Engineer: What is the target?

Analyst: A zinc resistance-associated protein from Halothiobacillus, possibly just one domain of it. The site lies on helices and mixes hydrophobic patches with charged side chains. Every structure and outcome here is computed, and none is measured in a laboratory.

Engineer: The target sequence is: MNKRALTLSAFAAATLMATALLPVQAGTSAQHKSAAESAQIVNLMPVLLHHEQSLDLTAEQKAFFAAWMKKYPPRRAEIEQDVADMRAKLRALILEGGHQAQRDFMIQQLGASHAQLLMMSALDVETVQEHLSKAQYRKLVDLYRAGEK

The starting design, a 75-residue minibinder, is: SKDLFEKVYQILAELAEATSAEEKQDLLFDFQDLFRSASSERSKEFFNEISKVIAKNDPDEILTESKKIIDKYEK

Predicted structure:
Amino acid sequence: MNKRALTLSAFAAATLMATALLPVQAGTSAQHKSAAESAQIVNLMPVLLHHEQSLDLTAEQKAFFAAWMKKYPPRRAEIEQDVADMRAKLRALILEGGHQAQRDFMIQQLGASHAQLLMMSALDVETVQEHLSKAQYRKLVDLYRAGEK
Amino acid sequence: SKDLFEKVYQILAELAEATSAEEKQDLLFDFQDLFRSASSERSKEFFNEISKVIAKNDPDEILTESKKIIDKYEK
């Protein structure tokens, strides 16, 4: 039942890293978003939006990223909520004991959802690259690395 | 059902041909919507296996690997 969980290096690594970086945080969307923020391996959008003027974004670029912020963050938040719900159920199964098949199946689902969140973070960065000039993107990455988020 | 497998195969075929990250992201959300609608243990197991294929991120292998999985679960 669990043979294949460790055969996909990106999936397995993403699952372990995301699980280790998400402490159990009961009950609040703000605390959940902080834990999900640590599971988001790279997030350039807050830095981009904070520095729109210094990046010299065109009106077309601003419109694109404004539309982006309406479209994708709510969908990502749905997956993050599903992960939080699965974590709560898995925690209960582990504490109760005696549900190894159900526990192991839920671990697989949780791992799949974490892998998708990591892939979406990578695609977010690619989309930013596709819609900035080389110079704008280089400056954005420099701002991100300097600790601007 | 065959409709589910056809929808998943179509999403994966489009993902393999996708040239923009935005297109890939939309397809992954379409996949997640199908996954969220899966109610049986067997269908959830199928989606877990397809998720592993997606995670490989290999456009040359995505359809061949997914077809093996679809054949396994269609029986």

How do they meet?

Analyst: Binder helix 2 lies along target Y72, I79, M120 and L123, with salt bridges to K71, R75, E78 and D82. Helix 3 reaches target F105, Q108, Q109 and M119. Each step makes replacements in the incumbent, the best binder so far, and is compared with it.

Engineer: What about K24E+F35Y+E45R+N48D? Binder K24 rests on target L123, F35 on Q109, and N48 on Q108 and Q109, while E45 grazes F105.

Analyst: It ranks worse. Y35 hydrogen-bonds to target Q109, R45 meets F105 and E24 stays on L123, but the pose shifts. D48 only brushes the target, and binder L28 leaves M119. Those losses may outweigh the additions.

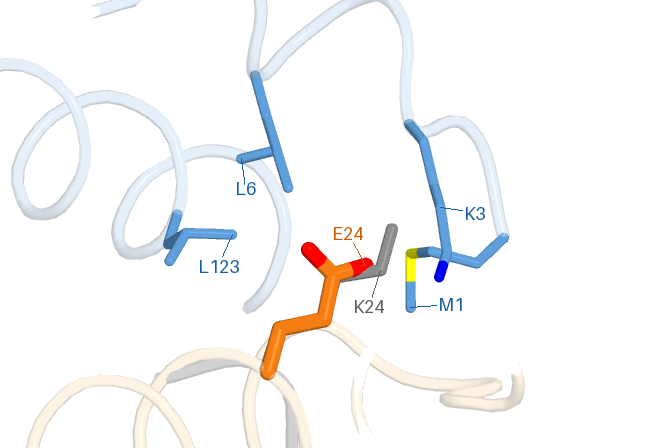
K24E near target L123, with the old side chain gray, the new one orange and target residues blue. These views use one predicted model apiece and draw its polar contacts as dashes; the discussion ignores those that don't recur across predictions.

Engineer: And E22G+D26L+F29K+E41V? Binder E22 and D26 both engage target K71 and Y72, F29 sits among Y72, R75, R76, I79 and M120, and E41 skims F105.

Analyst: A large predicted loss, with no reliable pose. Removing both acids beside target K71 could contribute, as could swapping an aromatic ring for a positive charge near two arginines.

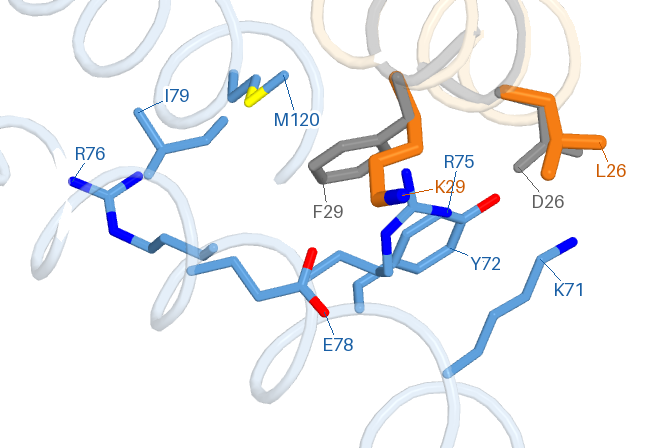
F29K and D26L, overlaid on the incumbent's pose, near target K71, Y72, R75 and M120.

Engineer: How does E22H+F31Y+E45L+E49Y fare? E22 forms a salt bridge with target K71 and contacts Y72. F31 grazes Q116, E45 grazes F105, and E49 has no stable partner.

Analyst: It ranks about level, so the starting design stays. H22 touches target F64 and hydrogen-bonds to Y72 and T127, and L45 meets F105, while binder D26 loses its packing against Y72. The salt bridge from position 22 appears dispensable.

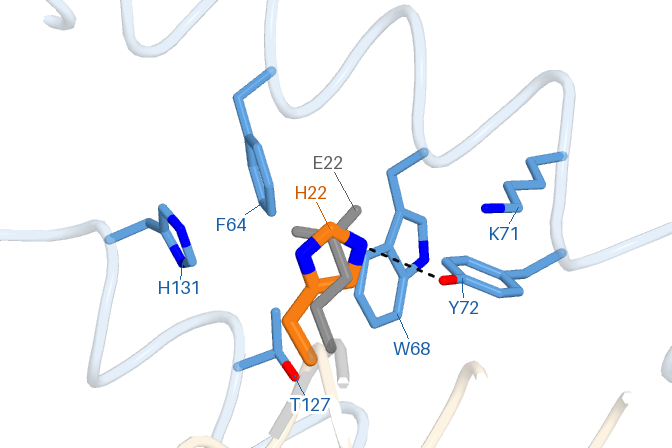
E22H among target F64, K71, Y72 and T127.

Engineer: What does A21V+D26I do? A21 lies against target L123, E126 and T127, its backbone bonded to E130. D26 pairs with K71 and hydrogen-bonds to Y72.

Analyst: This design is far less likely to bind, by the model, and finds no dependable pose. Valine may crowd the alanine's spot, and isoleucine cannot make the aspartate's polar bonds. Either could be responsible.

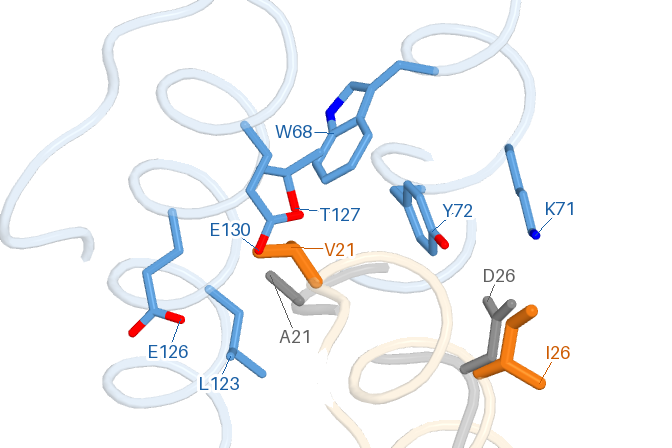
A21V and D26I, overlaid on the incumbent's pose, near target K71, Y72, T127 and E130.

Engineer: And E22T+Q32N? E22 holds target K71 and Y72, and Q32 touches I79 and Q116.

Analyst: It ranks far better and becomes the incumbent. T22 stays against target Y72 without the salt bridge, and N32 stays against I79. Shorter polar side chains may seat the helix more comfortably, but the contacts don't explain so large a gain.

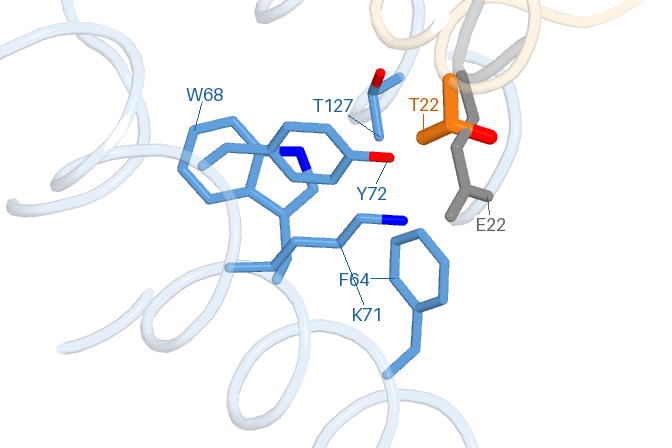
E22T near target W68, K71 and Y72.

Engineer: What about Q25L+E45Q+N48T+K67R? Q25 touches target Y72 and hydrogen-bonds to D124. E45 lies on F105, N48 on Q109, and binder K67 has no lasting contact.

Analyst: The prediction is essentially unchanged, and the incumbent stays. L25 nestles against target Y72, M120 and L123, perhaps offsetting the lost hydrogen bond. T48 touches Q108, and binder T22 trades Y72 for T127.

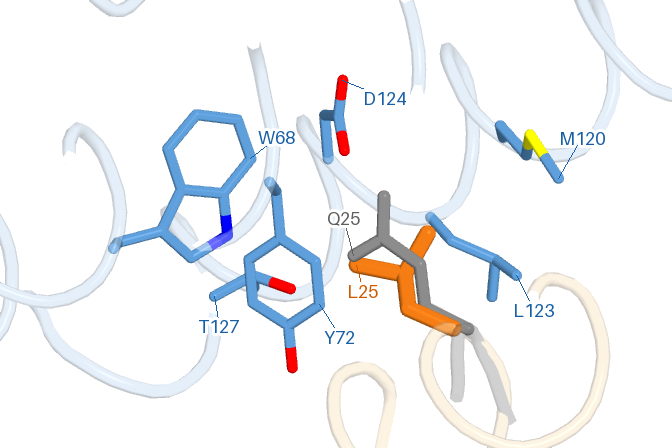
Q25L among target Y72, M120, L123 and D124.

Engineer: How about L28A+E45Q+K52Y+K67R? L28 touches target M120 and E45 touches F105, while neither lysine has a steady partner.

Analyst: A predicted gain, so all four carry forward. Y52 lies on target A112 and A115 and hydrogen-bonds to the G111 backbone. A28 keeps M120, and binder F31 and F35 settle onto Q116 and A112. Small target residues leave room for a flat ring, making Y52 a plausible contributor, though it is never tested alone.

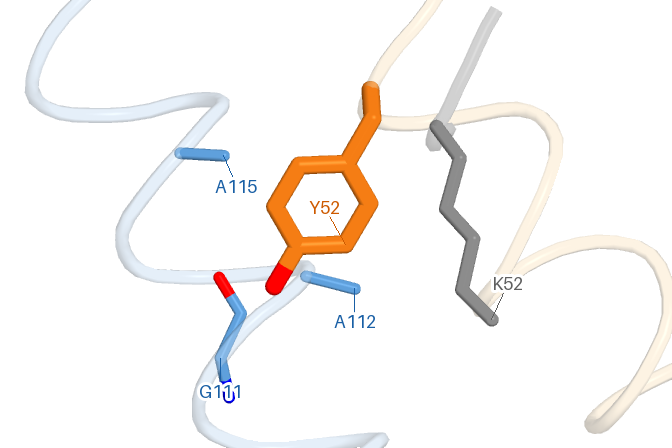
K52Y beside target G111, A112 and A115.

Engineer: And N32L+E41N? N32 now hydrogen-bonds to target Q116 as well as touching I79, and E41 rests on F105.

Analyst: The pair is predicted to weaken binding. L32 keeps target I79 but cannot bond to Q116, and N41 hardly reaches F105. Binder A28, F29 and F31 each lose a contact too. Despite additions elsewhere, both positions seem less well matched to their neighbors.

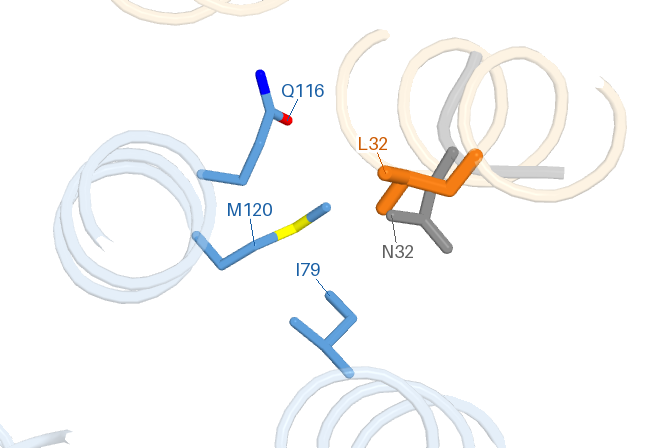
N32L near target I79, Q116 and M120.

Engineer: What happens with S20G+F29L? Loop residue S20 brushes target E130, and F29 spans Y72, R75, R76, I79 and M120.

Analyst: It ranks worse. L29 keeps target Y72, R75 and M120 but loses R76 and I79, so leucine probably fills this hollow less well than the ring. Glycine may also loosen the loop.

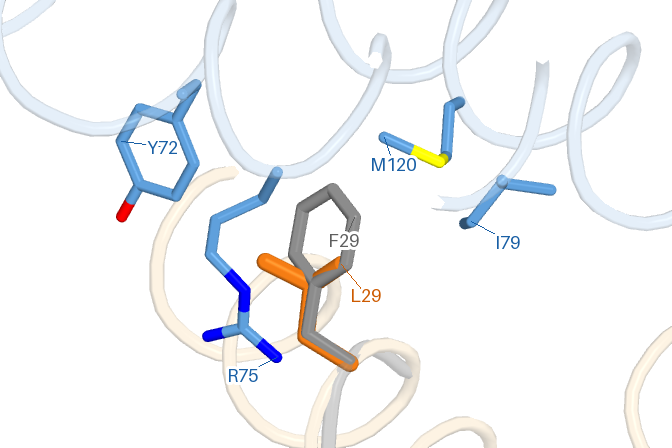
F29L near target Y72, R75, I79 and M120, with the old binder overlaid on the new pose.

Engineer: And F31M+F47Y+I54K? F31 touches target Q116, F47 has no regular contact, and I54 grazes M119.

Analyst: The predicted loss is large, and the pose moves. Y47 hydrogen-bonds to target Q116, but M31 disengages and binder S51 loses its own Q116 bond. K54 brings charge near hydrophobic M119. The new bond may come at the expense of the surrounding fit.

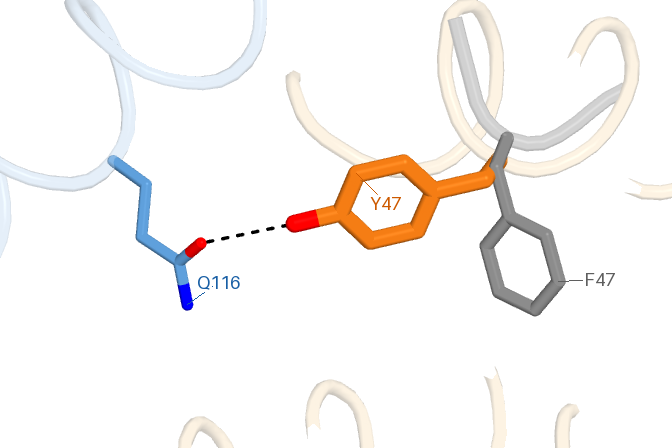
F47Y beside target Q116.

Engineer: What about Q25D+F29M+E41D+N48A? Q25 bonds to target D124 amid Y72, M120 and L123. F29 fills its hollow, E41 touches F105, and N48 touches Q108 and Q109.

Analyst: It ranks far worse, and the model cannot place it with confidence. Aspartate at 25 would face target D124, probably repelling it, and the ring at 29 is gone too.

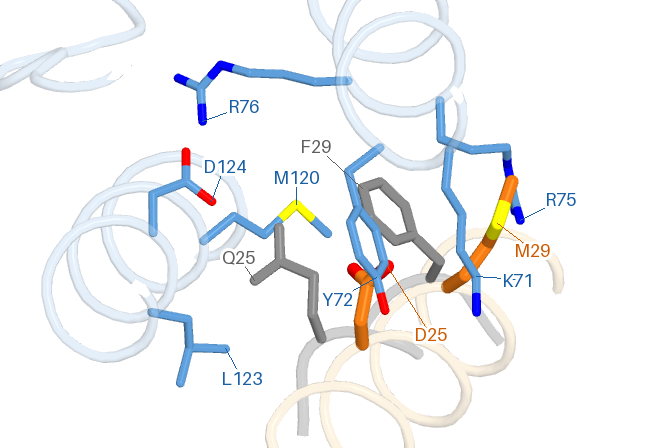
Q25D and F29M, overlaid on the incumbent's pose, near target Y72, R75, M120 and D124.

Engineer: How does Q25L+N48T+D58V+P59G do? Q25 and N48 have those same partners, while loop residues D58 and P59 make no steady contact.

Analyst: By the model, it is less likely to bind. L25 again keeps hydrophobic contacts without the target D124 bond, T48 loses Q109, and binder T22, A28 and F31 lose packing. Q25L and N48T were part of a neutral step earlier, so the loop changes or the different incumbent may matter.

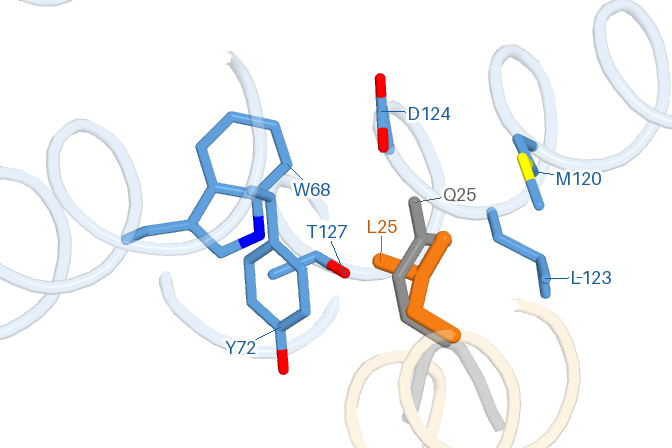
Q25L near target Y72, L123 and D124.

Engineer: And S40T+E41L+F47L? Only E41 has a steady target contact, with F105.

Analyst: This is predicted to strengthen binding and becomes the incumbent. L41 lies on target F105, and binder Y52 adds a hydrogen bond to the A112 backbone. Leucine plausibly suits an aromatic neighbor better than glutamate does. T40 and L47 stay off the target but could help indirectly.

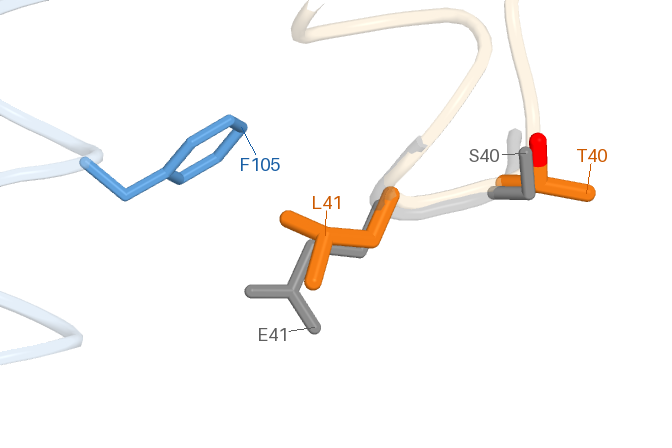
E41L and S40T, with target F105.

Engineer: What does T19Y+A21Q+Y52M give? T19 skims target E130, A21 meets E126, T127 and E130, and Y52 covers the G111, A112 and A115 patch.

Analyst: A large predicted loss, without a trustworthy pose. Methionine lacks the tyrosine's ring and hydroxyl, and extra bulk at 19 and 21 may obstruct the close approach to the target.

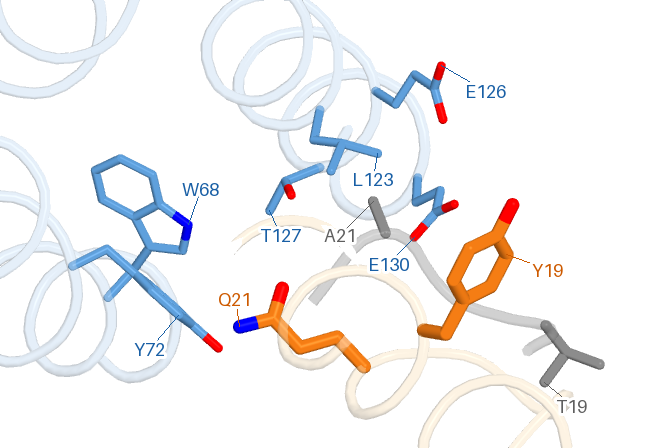
A21Q and T19Y, overlaid on the incumbent's pose, near target E126, T127 and E130.

Engineer: And T22I+Q25D? Both old residues touch target Y72, and Q25 also meets L123 and bonds to D124.

Analyst: It ranks far worse, with its placement uncertain. Both designs carrying Q25D fare this way, which fits repulsion from target D124, although isoleucine at 22 may contribute here.

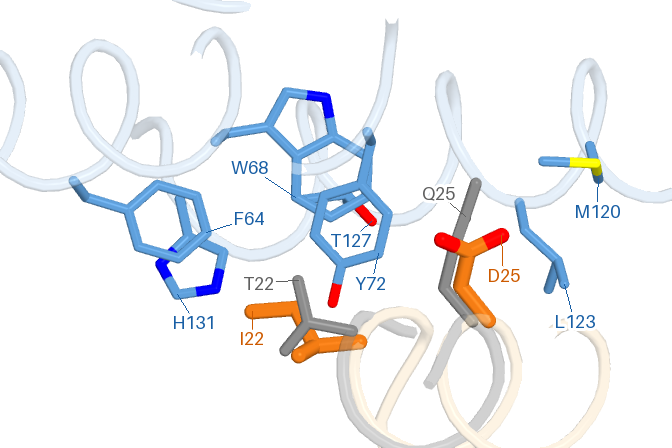
Q25D and T22I near target W68, Y72, M120 and L123.

Engineer: What about A21Y+A28I+F29M+S51A? A21 meets target E126, T127 and E130, and A28 meets M120. F29 occupies its hollow, and S51 touches A112 and bonds to Q116.

Analyst: Binding is predicted to weaken greatly. Y21 adds target L123, and I28 moves to M119 and L123. However, M29 keeps only R75 and M120, A51 loses Q116, and binder L15 and I54 leave M119. Added bulk may pry the helices apart while the center is underfilled.

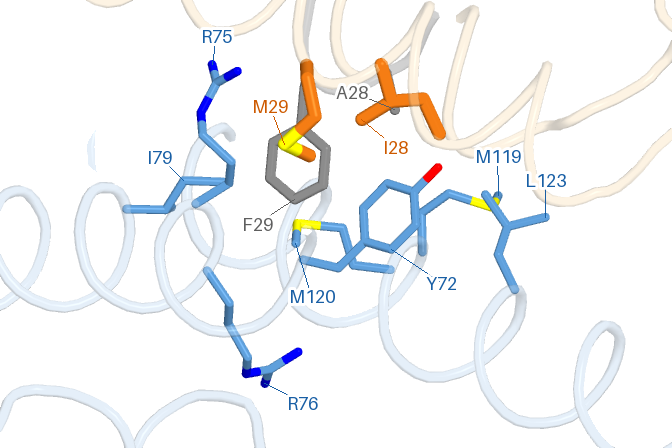
F29M and A28I among target Y72, R75, I79, M119 and M120.

Engineer: Which design is best overall?

Analyst: The one carrying E22T+L28A+Q32N+S40T+E41L+E45Q+F47L+K52Y+K67R. It ranks far better than the start, with a confidently predicted interface. Its sequence is: SKDLFEKVYQILAELAEATSATEKQDLAFDFNDLFRSASTLRSKQFLNEISYVIAKNDPDEILTESRKIIDKYEK

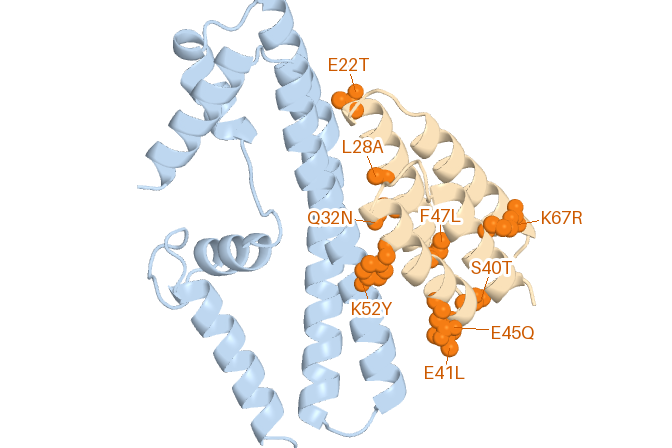
The final complex, with the target pale blue, the binder pale orange and side chains that differ from the start as orange spheres.

Engineer: So what does this target want from a binder?

Analyst: The predictions favor an aromatic F29 between target Y72, I79 and M120, with small residues at binder 21 and 28 and short polar ones at 22 and 32. They favor keeping the polar partners: binder D26 for target K71 and Y72, Q25 for D124, D33 for R75, R36 for E78 and D82, and N32 and S51 for Q116. On helix 3, they favor hydrophobic L41 against target F105 and aromatic Y52 over G111, A112 and A115.

Most of this evidence comes from grouped replacements, so individual roles are inferred. With that caveat, the predictions argue against an acid at binder 25, more bulk at 21, a hydrophobic residue at 26, and losing the ring at 29.